# Substitutions in a nanobody against a Porphyromonas DUF4248 protein

A surface built from short helices and loops poses a mixed chemical problem. Its aliphatic and aromatic side chains favor burial, while the polar groups among them need hydrogen-bond partners to replace any water a binder displaces. The site studied here was such a surface, on a DUF4248 domain-containing protein from Porphyromonas, and the binder was a 121-residue nanobody (VHH). Every structure and binding outcome below was predicted by computation, and none was measured.

Target sequence: MSTSKLLQRKLARDCELEFRVYSFRELASLYFPHYQPSSASRALRQLITHDALFKRQLQRRGFSLTRRKISPYQIEVVLQQLGTPREFYEIQRANSPY

Starting nanobody: QVQLVESGGGLVQAGGSLRLSCTASGYVLGIASAAWYRQAPGKERELVAAIGIFGSTDYADSVKGRFTISRDNTKNTVSLQMDSLKPEDTAVYYCNALVMLAGSPSLGEFWGQGTQVTVSS

Predicted starting complex, target first:
Amino acid sequence: MSTSKLLQRKLARDCELEFRVYSFRELASLYFPHYQPSSASRALRQLITHDALFKRQLQRRGFSLTRRKISPYQIEVVLQQLGTPREFYEIQRANSPY
Amino acid sequence: QVQLVESGGGLVQAGGSLRLSCTASGYVLGIASAAWYRQAPGKERELVAAIGIFGSTDYADSVKGRFTISRDNTKNTVSLQMDSLKPEDTAVYYCNALVMLAGSPSLGEFWGQGTQVTVSS
Repeated sequence: MSTSKLLQRKLARDCELEFRVYSFRELASLYFPHYQPSSASRALRQLITHDALFKRQLQRRGFSLTRRKISPYQIEVVLQQLGTPREFYEIQRANSPY
Repeated sequence: QVQLVESGGGLVQAGGSLRLSCTASGYVLGIASAAWYRQAPGKERELVAAIGIFGSTDYADSVKGRFTISRDNTKNTVSLQMDSLKPEDTAVYYCNALVMLAGSPSLGEFWGQGTQVTVSS
């Protein structure tokens, strides 16, 4: 199964993230749904800037921290590094004692 | 107040092994991502190993196959297993982590104080 088809099956299961252009704030709010939009944007920027592999793979696909939009091509990297929004949320909950 | 506490450094013979640990203390939910850096005297600090949110890892070419980064968020700990150590691995090793803070919807970036690793020939 190709990488693209695997990612498409993942998205169909989640239903929350699509292969389309997102604003950075919109995408961040999917991953941090309980944050205010500016806090969500800051958190996603922290994840990208702190994780050198994530940052480099996004940059190879045209990403810049000054750009406000995320392309479908860049969404593939996001899914590889963070998983779907549901998977990301479940990892955070699994590490919380309450 | 969150701190990263490093341990496991020391003196070891070439060919030996050490395991470094970095534990996030304080009111934390876990470590979102982390990295080990090192700095030898007279050299610039360099990335040694990194681990991402879903456990993806990356290594400097000079340590691939010898070092292993791992994370245990039941203990809020990131570790660096260093095998087949060489004199050129001698450096101060620093833990850097992006920590999920408890009670606050935010992430914080922290650095450890550094731990000395000395490999004798």

Numbering runs sequentially along each chain, without an antibody scheme. Each candidate was compared with the parent, meaning the best design up to that point. The starting nanobody could not be placed on the target with confidence.

## 1. L29F/L98I

L29F in CDR1 and L98I in CDR3 together reduced predicted binding. One introduced an aromatic ring, and the other moved a side-chain branch nearer the backbone. Neither parent nor candidate docked convincingly, so contacts could not explain the loss.

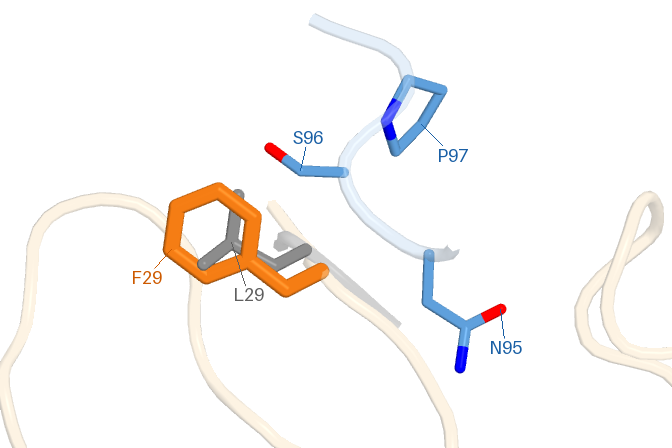
L29F near target N95, S96 and P97, with the old side chain gray, the new one orange and target residues blue. Only one of the repeated predictions is pictured each time, with dashes for its possible hydrogen bonds; the text counts only contacts that most of the models share.

## 2. S104R

The CDR3 substitution S104R was expected to hurt. It exchanged a small hydroxyl side chain for a long, positively charged one, but the placement stayed too uncertain to identify any partner for the charge.

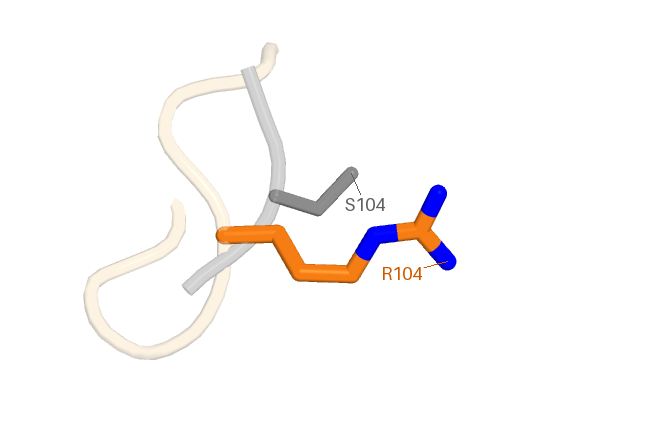
S104R, with no target residue near enough to draw.

## 3. N96L

With N96L in CDR3, predicted binding was reduced. Leucine is close to asparagine in size but lacks its hydrogen-bonding amide. Without a dependable complex, the importance of that difference remained open.

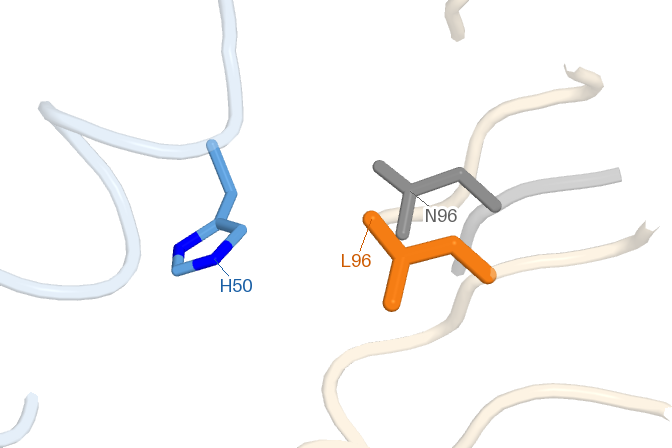
N96L beside target H50.

## 4. S33A

S33A removed a hydroxyl from CDR1, and the modelled interface deteriorated. The nanobody still had no settled position, so no particular lost bond could be blamed.

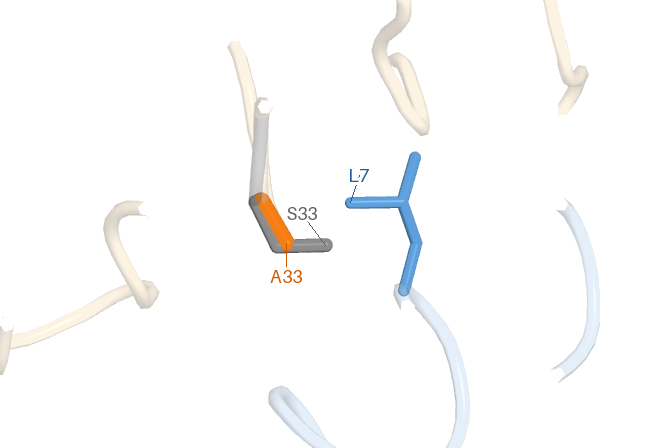
S33A and target L7, with the old binder overlaid on the new pose.

## 5. P105L

Predicted binding was reduced by P105L in CDR3. Replacing proline frees the backbone, which can make a loop costlier to order, although these uncertain models could not establish that as the cause.

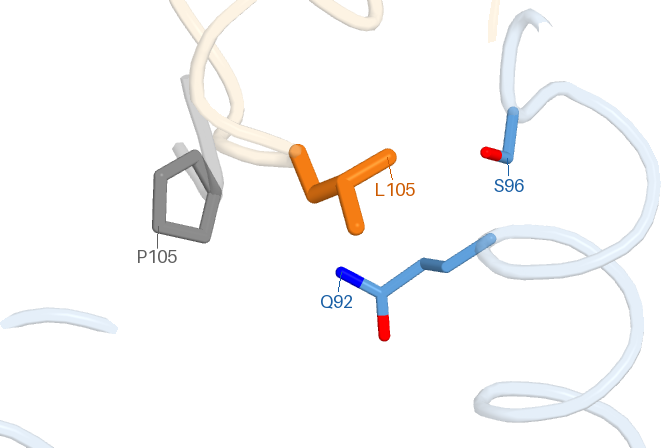
P105L near target Q92 and S96, with the old binder overlaid on the new pose.

## 6. N96S/S106F

N96S/S106F left predicted binding essentially unchanged. Shortening one polar CDR3 residue and making another aromatic produced no reliable docking, and the starting sequence remained the parent.

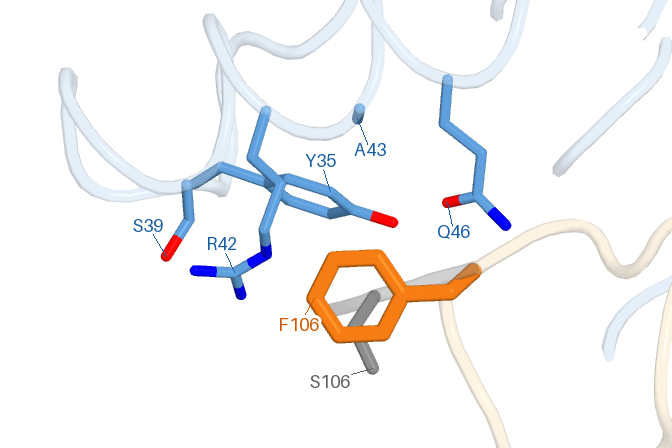
S106F among target Y35, S39, R42, A43 and Q46.

## 7. S104I

The modelled interface deteriorated with S104I in CDR3. A branched hydrophobic residue thus joined arginine in scoring below serine here, again with no trustworthy contacts to say why.

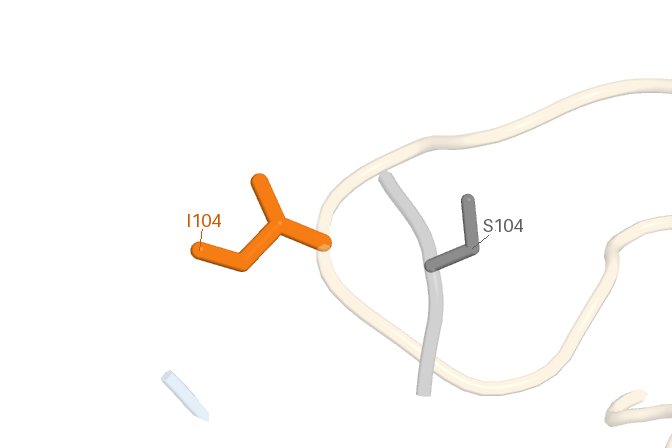
S104I, with the old binder overlaid on the new pose and no target residue in drawing range.

## 8. G52D

G52D, in CDR2, was expected to hurt. Aspartate adds bulk and negative charge while restricting the backbone more than glycine does. The arrangement was too uncertain to distinguish these effects.

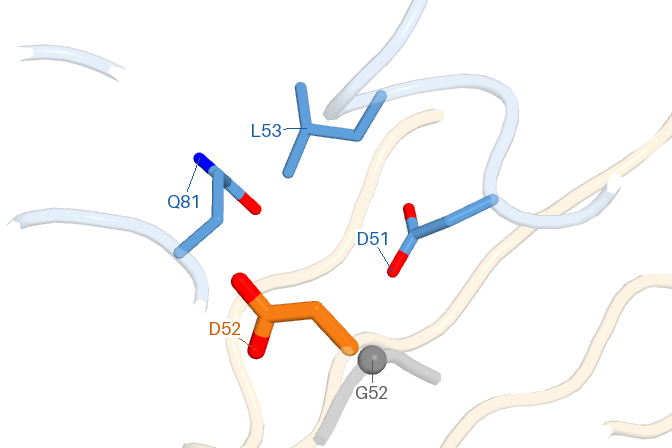
G52D near target D51, L53 and Q81.

## 9. F54L/S106M

F54L in CDR2 with S106M in CDR3 improved predicted binding, and the candidate became the parent. A credible complex appeared for the first time. Binder L54 rested against target Q81 and L82, at the end of a helix. Binder M106 lay against target F32 and Y35 in a loop, and its backbone hydrogen-bonded to that tyrosine.

Leucine offers a compact nonpolar surface, and flexible methionine adapts well to aromatic rings. The two may have anchored separate parts of the site, but neither was tested alone.

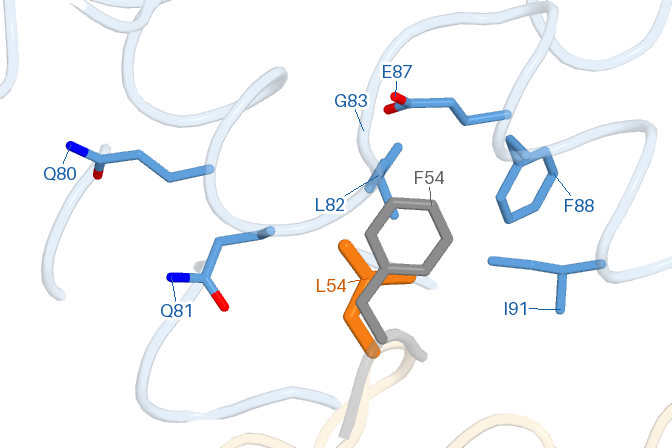
F54L amid target Q81, L82, G83, F88 and I91.

## 10. L98I

L98I alone, in CDR3, sharply reduced predicted binding. In the parent, binder L98 nestled against target Q46, L47 and H50 along one helix. With isoleucine, the complex could no longer be modelled confidently.

The two side chains are isomers, so shape probably mattered more than hydrophobicity. Isoleucine branches at the beta carbon and may have crowded the backbone or failed to reach across the helix. This substitution had also been part of candidate 1.

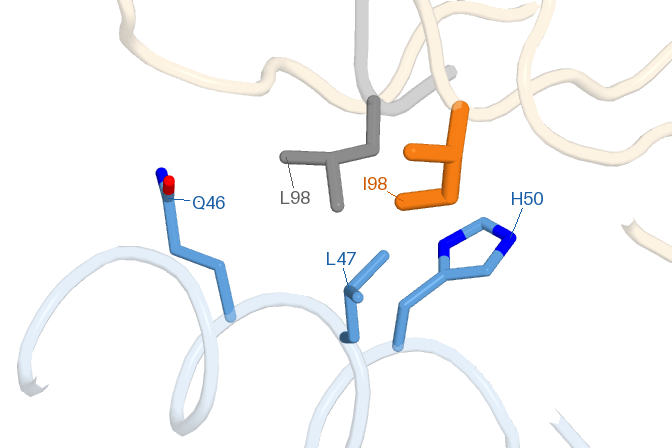
L98I facing target Q46, L47 and H50.

## 11. G108S

The modelled interface improved greatly with G108S in CDR3, which was carried forward. Neither glycine nor serine made lasting contact with the target, but the nanobody settled differently. Binder S33 gained a hydrogen bond to target D51, binder L98 reached the same aspartate, and binder M106 met target A43. Binder I53 lost its packing with target L82, and binder L107 left target A43 and L47.

The effect appeared indirect. Serine permits fewer backbone conformations than glycine and may have favored a useful CDR3 shape.

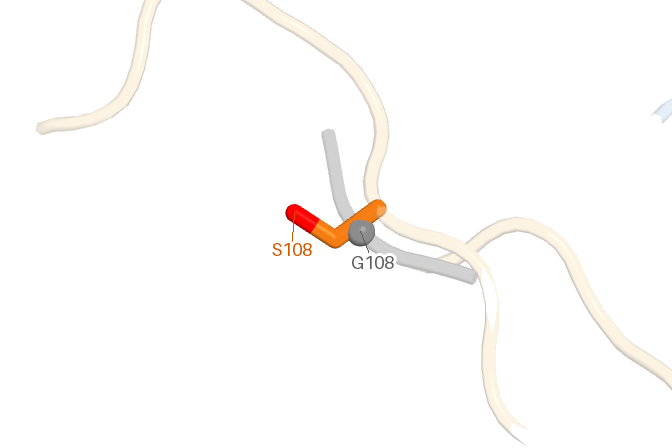
G108S, with the old binder overlaid on the new pose and no target residue close enough to show.

## 12. L29S/S104T

Combining L29S in CDR1 with S104T in CDR3 was expected to hurt considerably. Both original residues had only grazed target N95. Binder S29 now sat against target S96 and formed a hydrogen bond between their backbones, while binder T104 made no consistent contact.

As the nanobody moved, its S33 switched from target D51 to H50, and its I53 engaged target L82 and F88. Binder L98 lost target D51, and binder M106 lost target A43. This exchange did not clearly account for so large a decline, and the paired substitutions could not be separated.

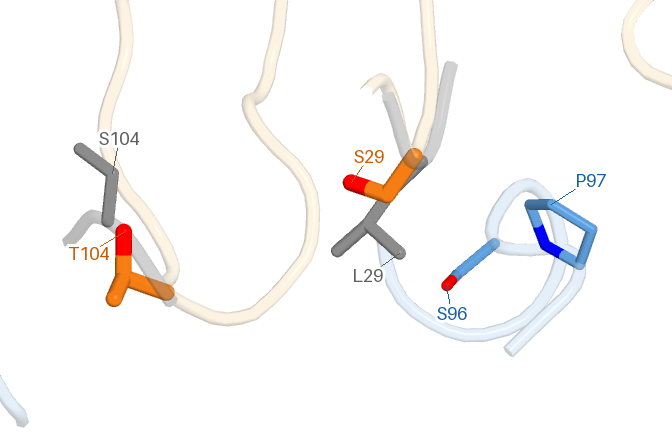
L29S/S104T with target S96 and P97, the old binder overlaid on the new pose.

## 13. P105G/M106E

With P105G/M106E in CDR3, the modelled interface deteriorated markedly. Binder P105 had brushed target Y35, and glycine in its place made a backbone hydrogen bond to it. Binder M106 had covered target Y35 and A43, whereas glutamate only skimmed the tyrosine.

In the altered orientation, binder S33 and N96 bonded to target H50 and binder L98 met target Q46, but the S33 and L98 contacts with target D51 disappeared, as did that of binder M100 with target N95. A carboxylate plausibly suited the nonpolar patch poorly, and glycine may also have loosened the loop.

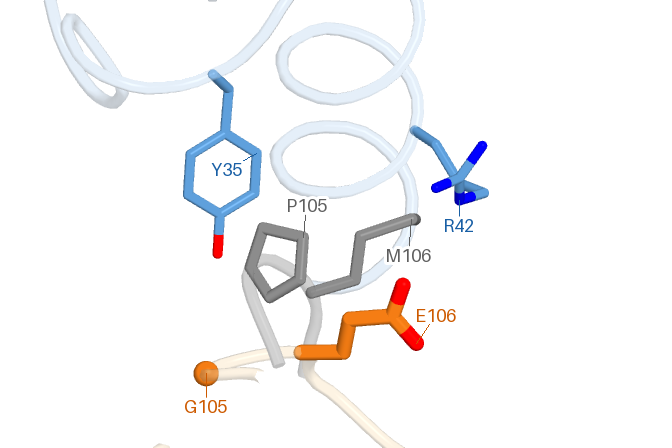
P105G/M106E near target Y35 and R42, with the old binder overlaid on the new pose.

## 14. A32L/I53V

A32L in CDR1 and I53V in CDR2 improved predicted binding, giving a new parent. Binder A32 had lacked a stable partner, but leucine reached target L47. Binder I53 had been in glancing contact with a broad patch, whereas the smaller valine fitted against target L82, F88 and I91.

The nanobody repositioned so that its S33 and N96 hydrogen-bonded to target H50. Binder S33 and L98 gave up target D51, and binder M100 left target N95. Similar rearrangements had accompanied the loss in candidate 13, so the closer hydrophobic fit seemed the likelier source of the gain.

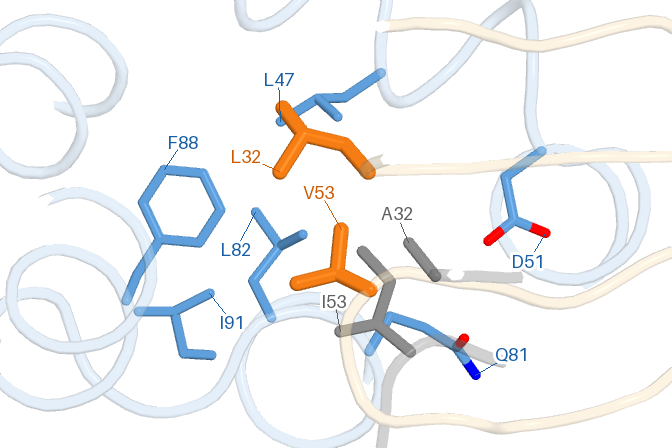
A32L/I53V with target L47, D51, Q81, L82, F88 and I91.

## 15. L29S

On its own, L29S in CDR1 was expected to help, and it was kept. Binder L29 had leaned on target S96 and P97, while serine made only light contact with those residues and N95. Elsewhere, binder Y27 and A102 both gained contact with target Y98. Binder P105 lost a backbone hydrogen bond to target Y35, and binder L107 parted from target L47.

A smaller residue may have made room for the target's C-terminal tail. Candidate 12 had also contained L29S, so the different outcome could reflect either S104T or the changed parent.

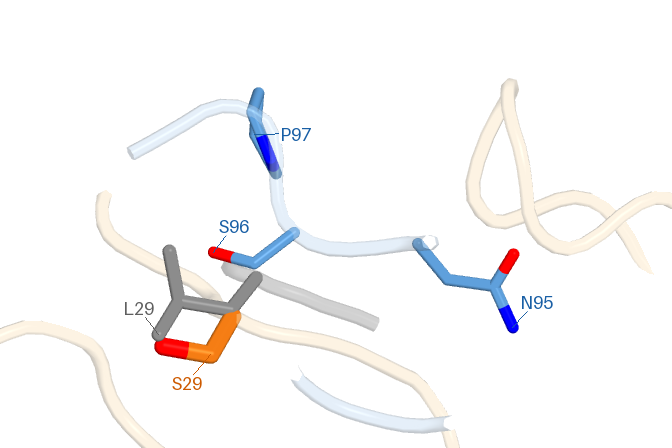
L29S alongside target N95, S96 and P97.

## 16. L32A

Reverting CDR1 with L32A greatly reduced predicted binding. Binder L32 had spanned target L47, F88 and Q92, but alanine managed only a faint contact with L47. Binder Y27, S33 and L107 also lost packing with target Y98, H50 and Q46, respectively. The returning contacts of binder P105 with target Y35 and binder L107 with target L47 did not compensate.

This single substitution isolated the value of leucine, which probably filled a space between target helices that a methyl group could not.

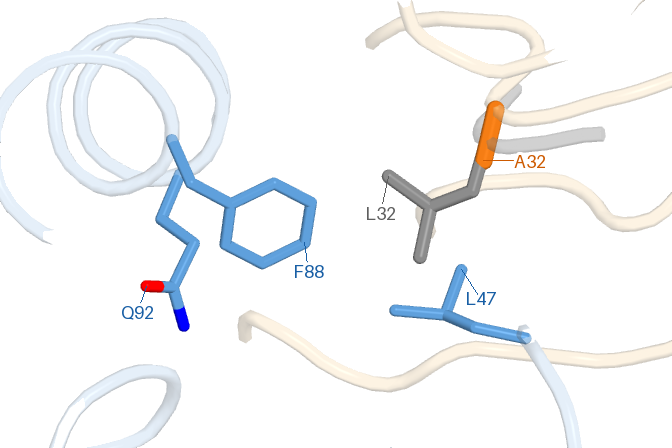
L32A opposite target L47, F88 and Q92.

## 17. Y27F/L54I

Y27F in CDR1 plus L54I in CDR2 made the modelled interface deteriorate. Binder Y27 had lain against target Y98, whereas phenylalanine found no regular partner. Binder I54 retained leucine's contacts with target Q81 and L82, and binder L32 lost touch with target Q92.

The missing aromatic contact was the more visible change, suggesting that the hydroxyl helped position the ring. A cost from isoleucine's branching could not be excluded.

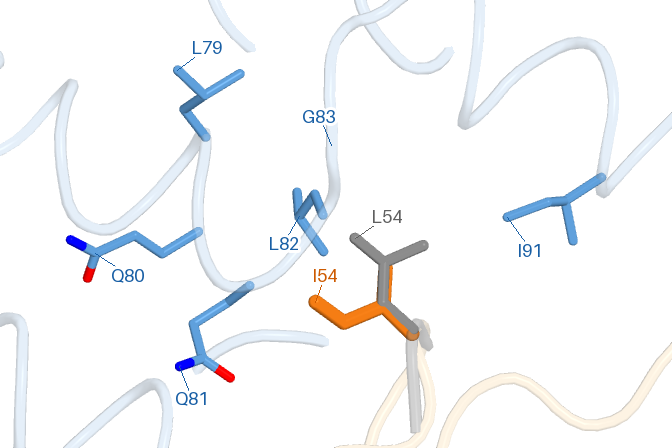
L54I near target Q80, Q81, L82, G83 and I91.

## 18. V53Y/N96T

Predicted binding was improved by V53Y in CDR2 with N96T in CDR3, and both were retained. Binder V53 had contacted target L82 and F88. Tyrosine extended that coverage to I91 and hydrogen-bonded to the target backbone at F88 and Q92. Binder T96 preserved asparagine's hydrogen bond to target H50, though not its packing. Binder L32 lost target Q92, and binder L107 lost packing with target Q46.

Tyrosine suits a hydrophobic patch bordered by accessible backbone, since it offers both a ring and a polar tip. That was a plausible explanation, although the contribution of N96T was not separated.

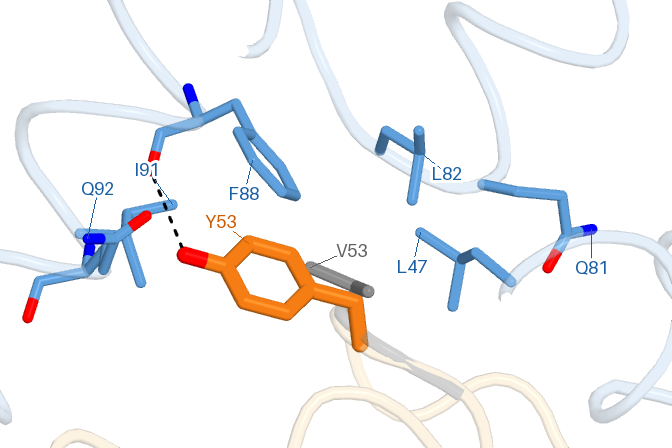
V53Y surrounded by target L47, Q81, L82, F88, I91 and Q92.

## The resulting design

Candidate 18 was the best overall, with a confidently modelled interface and greatly improved predicted binding over the start. It carried L29S/A32L/I53Y/F54L/N96T/S106M/G108S.

Final nanobody: QVQLVESGGGLVQAGGSLRLSCTASGYVSGILSAAWYRQAPGKERELVAAIGYLGSTDYADSVKGRFTISRDNTKNTVSLQMDSLKPEDTAVYYCTALVMLAGSPMLSEFWGQGTQVTVSS

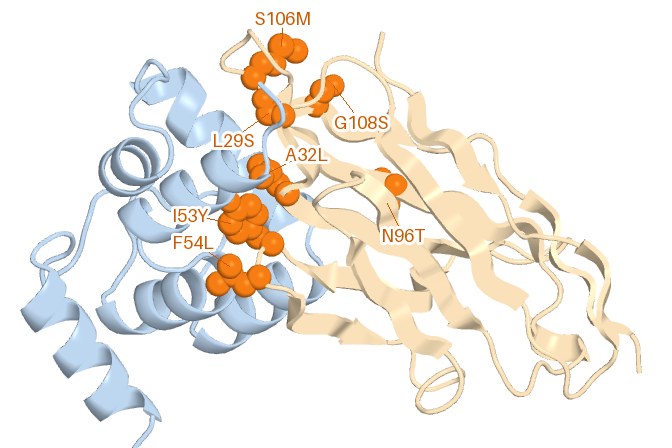
The final complex, with the target pale blue, the binder pale orange and side chains differing from the start as orange spheres.

## What the target wants

The predictions favored well-fitted hydrophobic side chains on the target's helices. Binder L32 and L98 converged on target L47 and had the clearest support from single substitutions. Binder Y53 and L54 covered the patch around target L82, though both arrived in pairs of substitutions.

Polar groups complemented this packing. Binder S33 and T96 offered small hydroxyl side chains to target H50, binder S56 hydrogen-bonded to target Q81, and binder D58 formed a salt bridge with target R56. The last two were never varied. At the edges, binder Y27 met target Y98, while binder M100, P105, M106 and L107 engaged the loop bearing target F32 and Y35. Serine was favored at binder 108 and, in the later parent, at 29, apparently for indirect reasons.

The models argued most directly against alanine at binder 32 and isoleucine at binder 98. They also disfavored P105G/M106E, Y27F/L54I and L29S/S104T as pairs. Added hydrogen bonds alone did not ensure a predicted gain, and the favored designs combined them with nonpolar side chains of the appropriate length and branching.